# A nanobody against an AMP-dependent synthetase/ligase domain-containing protein

The starting design was a 125-residue nanobody that sat against its target mainly through CDR2, CDR3 and the framework just after CDR2. The target was an AMP-dependent synthetase/ligase domain-containing protein from *Prosthecomicrobium hirschii*, possibly just one domain of it. All structures and binding outcomes here were computed, not measured.

Target sequence: MAFVQSDLDALDAAMRGGVKSLRTADGKTIEYQSVSDYQRLRAMMLDDIAAASPARVSRSLVVGHDRG

Starting nanobody: QVQLVESGGGSVQAGGSLRLSCAASGSLLSDYGIGWFRQAPGKEREGVAALLPKFNIRYYANSVKGRFTVSLDNAKNTVYLQMNSLKPEDTALYYCAADRKESSEALEPDDYAYWGQGTQVTVSA

Predicted complex (target, then binder):
Amino acid sequence: MAFVQSDLDALDAAMRGGVKSLRTADGKTIEYQSVSDYQRLRAMMLDDIAAASPARVSRSLVVGHDRG
Amino acid sequence: QVQLVESGGGSVQAGGSLRLSCAASGSLLSDYGIGWFRQAPGKEREGVAALLPKFNIRYYANSVKGRFTVSLDNAKNTVYLQMNSLKPEDTALYYCAADRKESSEALEPDDYAYWGQGTQVTVSA
């Protein structure tokens, strides 16, 4: 099963707590090692969320579009 | 383009340990998503553990978390599955698989193009 929003929330909570693993909504455990690995995993989750459910994509409107 | 050969299967009593090996030739495993799968009689093939080297992340099915560990030895081009605290429910034919696409569905057998022949693990009570 592709990643869902609750997986992303679990990943961010794990990183805030200094834990290098998360349990996904479908019951799997995923382990990452470094901050850069966390960032790559997070990008994969965002891609899955965007592809699977446009109506469920979190829309945080932030002033300024340049993230360069 | 990659050929996979599993080894290390056998019979063991409950509580025992085994280490499975999956030696690759033809391509470097570090360029692939790698998964361990198993199939018991009368059941569907299921994902057990996976390693995505590009993301440096590991997946584990809930039934094996804390007992099984997947690892990759780049120098030997070999992936391992260390199986500890084995249970009779772990009895199955174990397969190594690889695919060039490292995806979020790393424990889904349908996403893998290359497969080994399998190695039998039997855990007696």
């Amino acid at each position: 099963m592709a990643f869902v929003q609750s997986d992303l929330d679990a990943l961010d909570a794990a990183m805030r707590g200094g834990v290098k693993s998360l349990r996904t909504a479908d019951g799997k455990t995923i382990e990452y090692q470094s901050v850069s690995d966390y960032q790559r995993l997070r990008a994969m989750m965002l891609d899955d969320i965007a592809a699977a459910s446009p109506a469920r994509v979190s829309r945080s409107l932030v002033v300024g579009h340049d993230r360069g | 383009q990659v050929q996979l050969v599993e080894s290390g299967g056998g019979s063991v009593q409950a509580g025992g340990s085994l280490r499975l090996s999956c030696a690759a030739s033809g391509s470097l495993l570090s360029d692939y998503g790698i998964g361990w799968f198993r199939q018991a009689p009368g059941k569907e093939r299921e994902g057990v553990a996976a390693l995505l080297p590009k993301f440096n992340i590991r997946y584990y099915a809930n039934s094996v978390k804390g007992r099984f560990t997947v690892s990759l030895d780049n120098a030997k081009n070999t992936v391992y599955l260390q199986m500890n605290s084995l249970k009779p429910e772990d009895t199955a034919l174990y397969y190594c698989a690889a695919d060039r696409k490292e995806s979020s569905e790393a424990l889904e057998p349908d996403d893998y193009a290359y497969w080994g022949q399998g190695t039998q693990v039997t855990v007696s009570a």

Residues are numbered sequentially along each chain, not by an antibody scheme. In CDR2, Phe55 lay against the target's helical Arg40 and Met44, Asn56 hydrogen-bonded to Asp37, and Ile57 nestled among Ile30, Tyr32 and Leu41. The nanobody's Arg58 and Tyr60 paired through their backbones with Glu31 and Thr29 on a target strand. In CDR3, Ser104 touched the target's Phe3 and hydrogen-bonded to Asp48, Glu105 covered Met1 and Ala2, and Leu107 leaned on Lys28.

Each mutant was built from and compared with the parent sequence, meaning the best design up to that point.

## CDR3 and the target's N-terminus

The first mutant, F55M with S104Y, underperformed in silico. It could not be placed confidently on the target. Methionine removed the ring lying against the target's Arg40 and Met44, while tyrosine may have been too long to reproduce serine's hydrogen bond to Asp48.

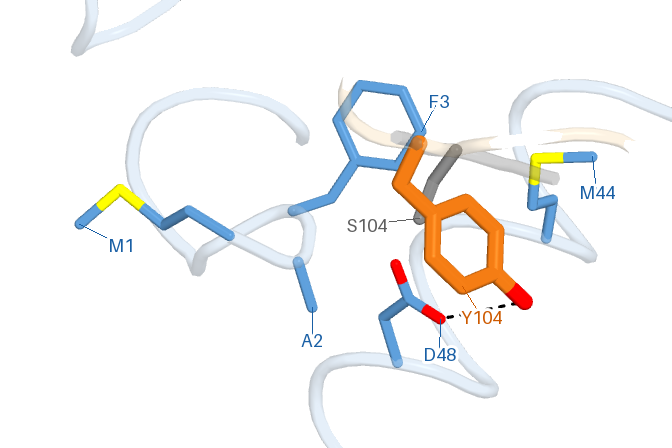
S104Y near target Met1, Ala2, Phe3, Met44 and Asp48, with the old side chain in gray, the new one in orange and target residues in blue. Throughout, dashed lines are the polar contacts of just the one model drawn; the description keeps to bonds found in a majority of the models.

With S103I and E105Q, predicted affinity was lower. Ile103 lost serine's glancing contact with the target's Met44, and neutral Gln105 kept Met1 but let go of Ala2. Ser104 also lost its hold on Phe3 and Asp48, suggesting that CDR3 had shifted, and the nanobody's Lys54 lost its backbone hydrogen bond to Arg40.

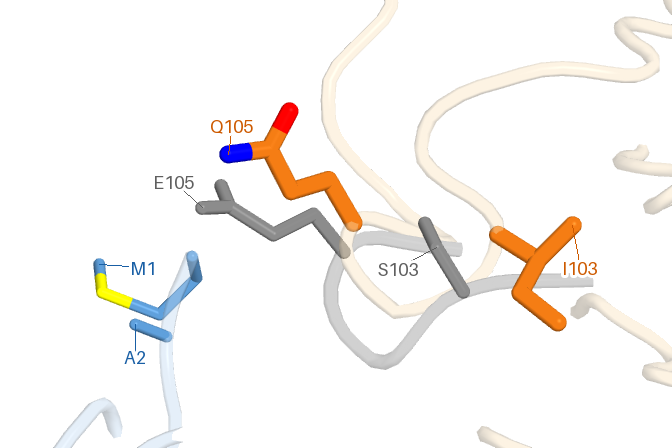
E105Q and S103I with target Met1 and Ala2.

Combining I57W, E105D and L107F was computed to be unfavorable. No reliable bound arrangement emerged. Tryptophan may have crowded the hydrophobic patch formed by the target's Ile30, Tyr32 and Leu41, though the shorter acid at 105 or the ring facing Lys28 could also have contributed.

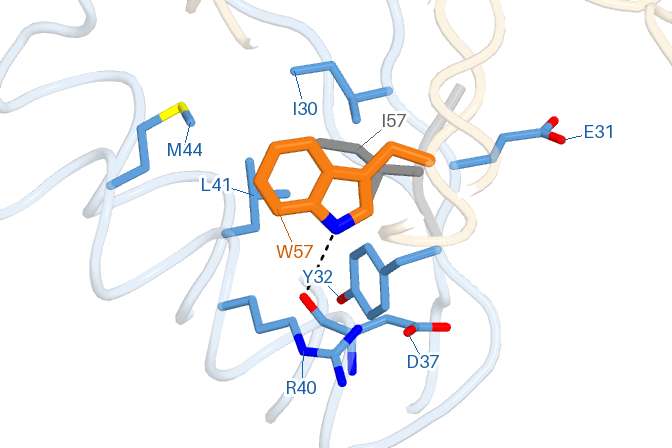
I57W among target Ile30, Tyr32, Leu41 and neighboring residues.

The double tyrosine mutant, E105Y and L107Y, underperformed the parent sequence in silico. Bulky rings replaced the side chains that had met the target's Met1, Ala2 and Lys28. The binding mode became uncertain, leaving no contacts to show which swap mattered.

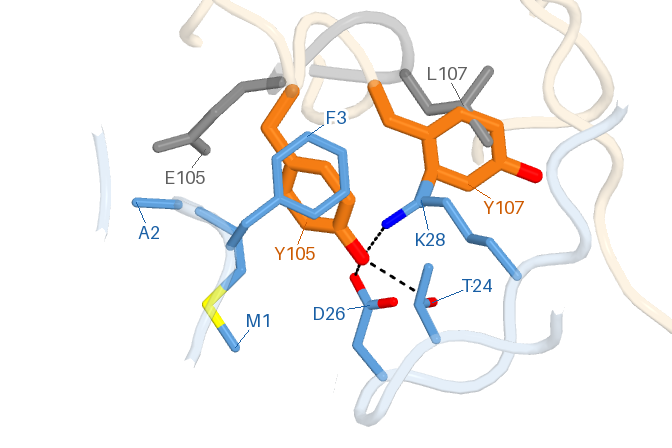
E105Y and L107Y near target Met1, Ala2, Phe3 and Lys28.

S104N with L107T lowered predicted affinity. Here too the placement was unreliable. Asparagine can donate a hydrogen bond to the target's Asp48, but needs different spacing from serine, and threonine offered Lys28 less hydrocarbon surface than leucine had.

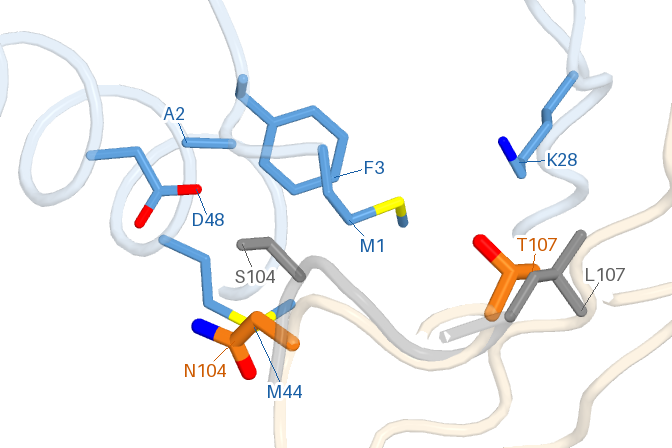
S104N and L107T near target Phe3, Lys28 and Asp48.

F55L and S104T together were computed to be unfavorable. These conservative swaps left no trustworthy model of the complex. Threonine kept the hydroxyl, but its extra methyl may have fitted poorly between the target's Phe3 and Asp48. Leucine's effect beside Arg40 and Met44 could not be separated from this.

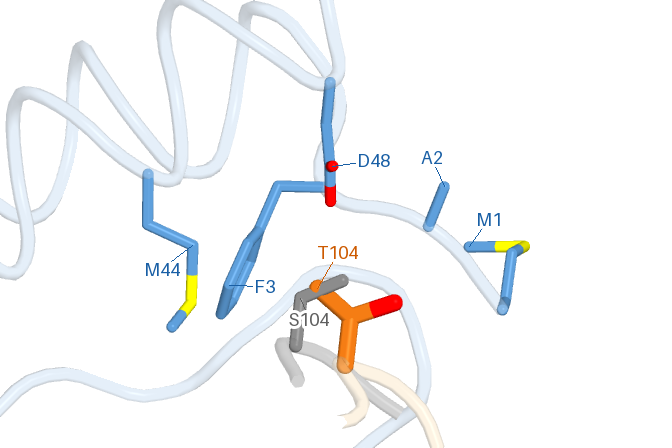
S104T beside target Phe3, Met44 and Asp48.

For S104W with L107Y, predicted affinity was far lower. The nanobody found no convincing position. Tryptophan put the largest side chain where a small hydroxyl had reached the target's Asp48, so crowding was plausible, although the tyrosine facing Lys28 might have shared responsibility.

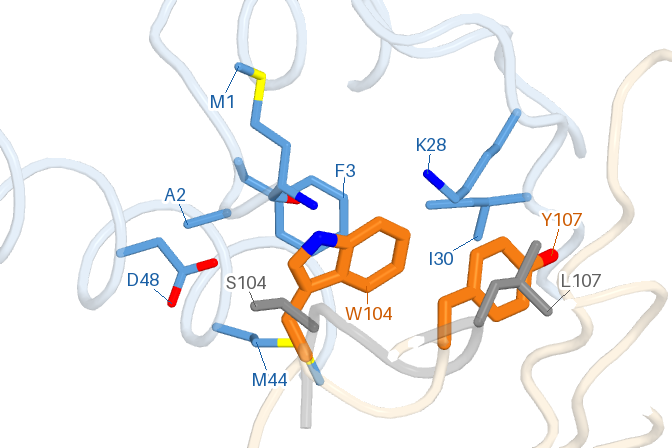
S104W and L107Y laid onto the parent's pose, near target Phe3, Lys28 and Asp48.

## The helical face and the CDR3 loop

The triple mutant F55Y, I57L and E105R outperformed the parent sequence in silico and replaced it. Tyr55 still lay against the target's Arg40 and Met44, and Leu57 still met Ile30, Tyr32 and Leu41. Arg105 only brushed Met1, where glutamate had covered both Met1 and Ala2. A subtly better fit in CDR2 was possible, but the contacts did not explain the gain.

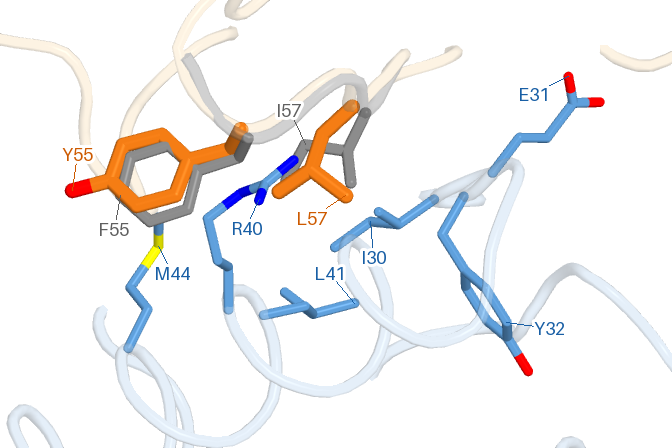
I57L and F55Y against target Ile30, Tyr32, Arg40, Leu41 and Met44.

Adding Y55N, S103L and L107Y was computed to be strongly unfavorable. Asn55 merely grazed the target's Asp37, Arg40 and Met44, Leu103 made no lasting contact, and Tyr107 stayed on Lys28. The nanobody's Leu57 slipped off Ile30, while its framework Asn62 gained contacts with Arg23, Gly27 and Thr29. This mixture of gains and losses singled out no one swap.

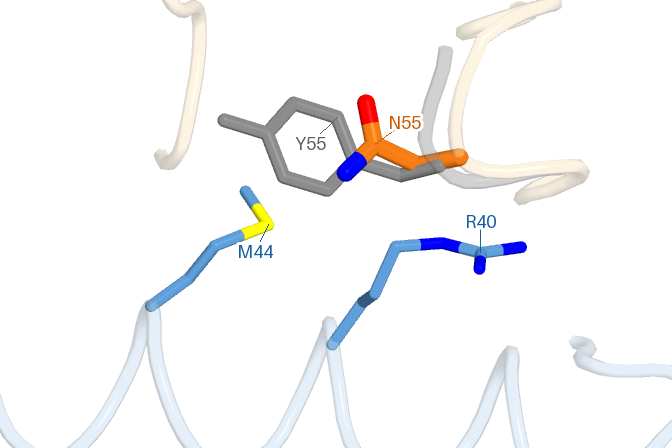
Y55N beside target Arg40 and Met44.

Predicted affinity rose with R105E and E108R, and both were carried forward. The restored Glu105 again covered the target's Met1 and Ala2 and hydrogen-bonded to the Met1 backbone, while Ser104 picked up Met44. Arg108 lost glutamate's faint touch on Met1. A carboxylate suits the exposed backbone NH groups at a chain's start, making Glu105 the likelier contributor, though it was not tested alone.

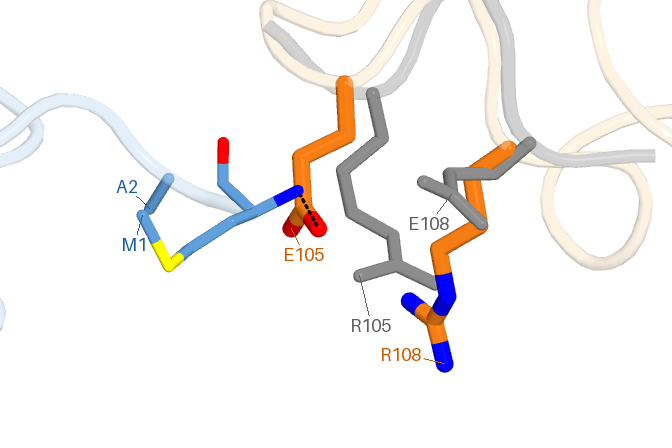
R105E and E108R near target Met1 and Ala2.

## The target strand and its surroundings

On its own, R58E greatly lowered predicted affinity. The complex could no longer be modelled with confidence. Arg58 had paired with the target's Glu31 through the backbone, which glutamate could in principle also do. The likely trouble was the new negative charge beside that acidic residue.

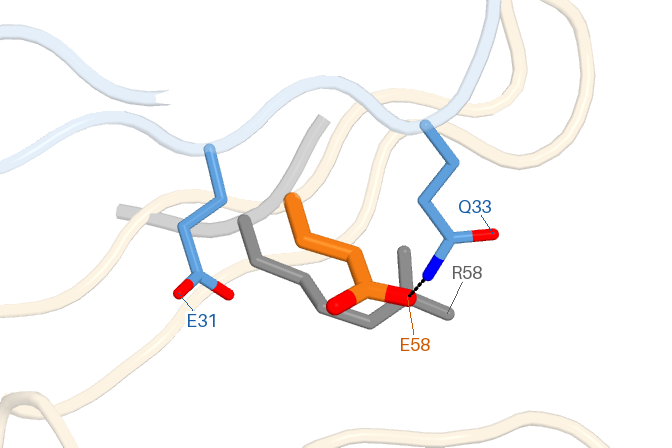
R58E beside target Glu31 and Gln33.

L107F with D111A was computed to be favorable, giving a new parent sequence. Phe107 took over leucine's contact with the target's Lys28, whose long hydrocarbon stem can lie along a ring. Position 111 had no steady contact before or after, so any effect there was probably indirect. The nanobody's Asn62 traded its hydrogen bond with Arg23 for one to the Gly27 backbone, and settled against both residues.

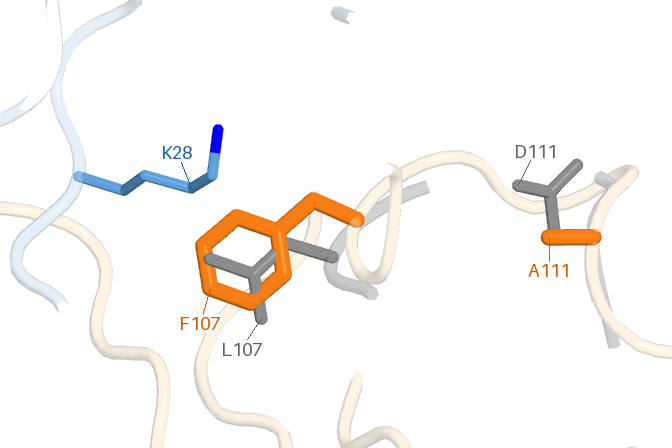
L107F and D111A with target Lys28.

The mutant carrying K54Y, L57W and F107H underperformed by a wide margin in silico. It had no dependable binding mode. Lys54 had only skimmed the target's Arg40, and histidine offered Lys28 a smaller, more polar ring. Both mutants with Trp57 had now lost their placement, hinting at limited room among Ile30, Tyr32 and Leu41, though each had other swaps.

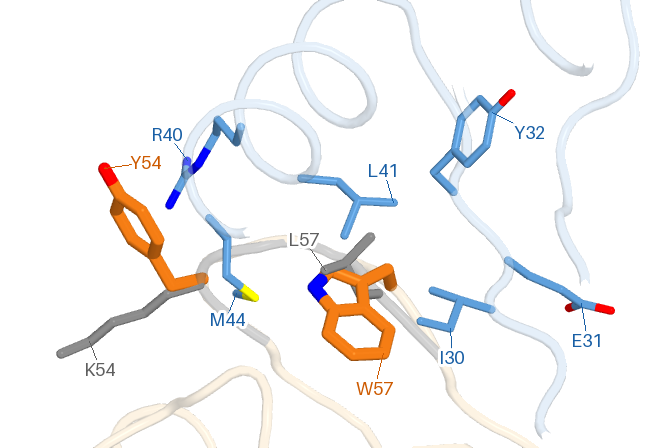
L57W and K54Y laid onto the parent's pose, near target Ile30, Tyr32, Arg40 and Leu41.

Predicted affinity was much lower for L57I with E105S. Again the model could not settle on a placement. Serine was probably too short to keep glutamate's hydrogen bonds to the backbone of the target's Met1 and Ala2. However, an earlier parent had managed with Arg105, and the starting design with Ile57, so the damage may have depended on the combination or its background.

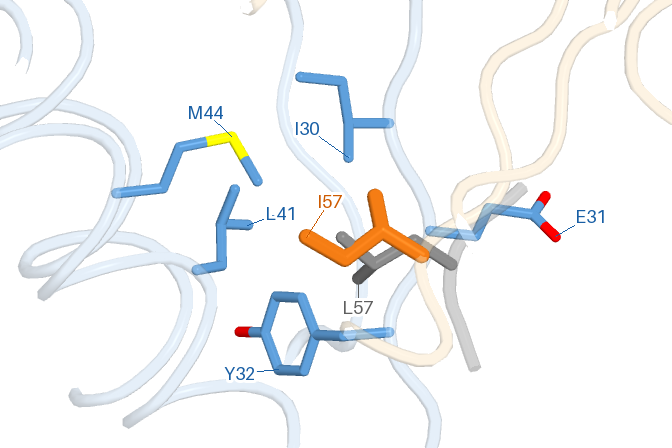
L57I among target Ile30, Tyr32, Leu41 and Met44.

## CDR2 between helix and strand

Y55D, Y59F and R108Y together underperformed in silico. Phe59 kept tyrosine's contacts with the target's Lys28 and Ile30, and Tyr108 grazed Met1, as arginine did in this parent. Asp55 gave up the ring's contact with Arg40 and Met44 and brought a negative charge near Asp37. That repulsion, or the loss of the Tyr59 hydroxyl, could have been responsible.

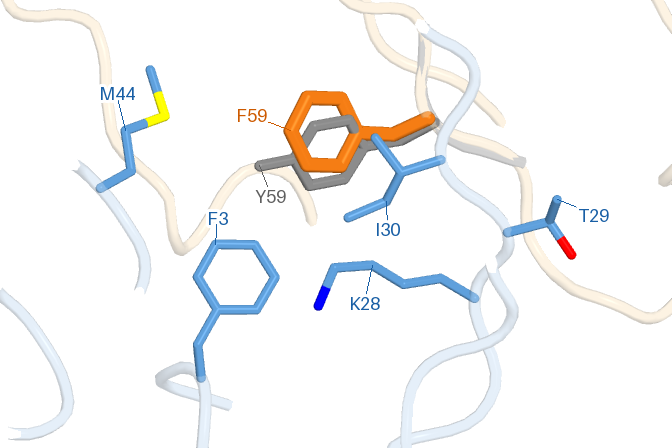
Y59F beside target Phe3, Lys28 and Ile30.

Y55N alone raised predicted affinity and was kept. Asn55 only lightly touched the target's Asp37, Arg40 and Met44, and the nanobody's Asn62 came away from Arg23, so added contact did not account for the gain. The ring was evidently dispensable here, and a neutral amide may suit this partly charged surface better than aspartate. The earlier Asn55 mutant had therefore probably suffered from S103L, L107Y or its different background.

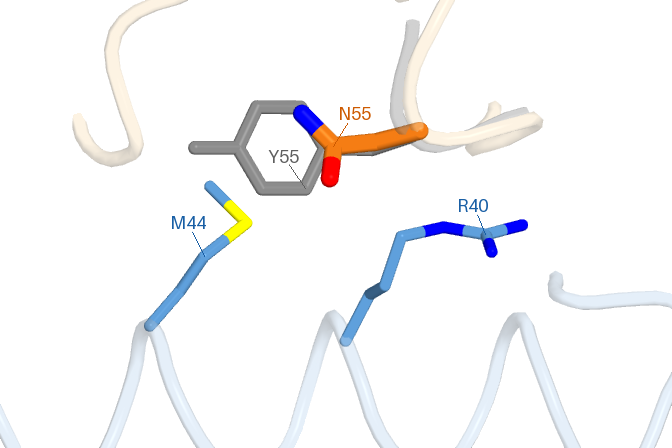
Y55N next to target Arg40 and Met44.

## What the target wants

The best design was this Y55N mutant, which differed from the start by F55N, I57L, L107F, E108R and D111A. It far outperformed the starting nanobody in silico, with a confidently predicted interface.

Final nanobody: QVQLVESGGGSVQAGGSLRLSCAASGSLLSDYGIGWFRQAPGKEREGVAALLPKNNLRYYANSVKGRFTVSLDNAKNTVYLQMNSLKPEDTALYYCAADRKESSEAFRPDAYAYWGQGTQVTVSA

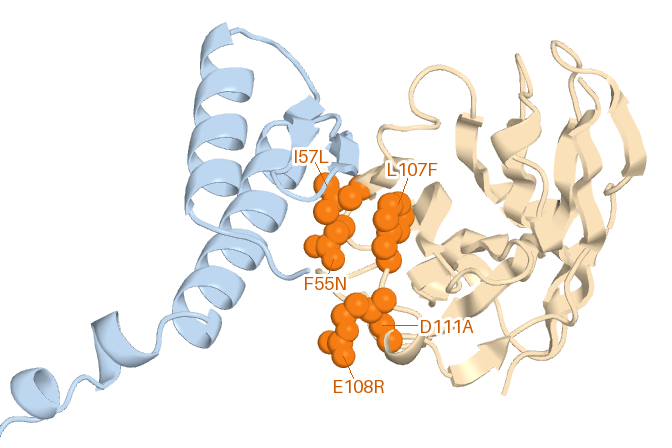
The final complex, with the target in pale blue, the nanobody in pale orange and side chains that differ from the start as orange spheres.

The predictions favor preserving the pairing along the target strand, where the nanobody's Arg58, Tyr60 and Asn62 made backbone hydrogen bonds to Glu31, Thr29 and Gly27. Binder Tyr59 lay on Lys28 and Ile30, and binder Lys65 formed a salt bridge with Glu31. Glutamate at 58 is the clearest thing to avoid.

On the helical face, they favor Asn56 for hydrogen bonding to the target's Asp37, and a medium aliphatic side chain at 57, where leucine finally met Tyr32, Leu41 and Met44. Position 55 accepted an aromatic ring, but in the final background neutral asparagine was preferred to tyrosine.

In CDR3, they favor a small serine at 104 to reach the target's Asp48 beside Phe3 and Met44, glutamate at 105 for the N-terminal backbone, and a hydrophobic side chain such as phenylalanine at 107 against Lys28. Tryptophan at 57, bulkier residues at 103 or 104, and tyrosine or other polar residues at 107 appeared only in mutants with lower predicted affinity. They are best avoided, although none was tested in isolation.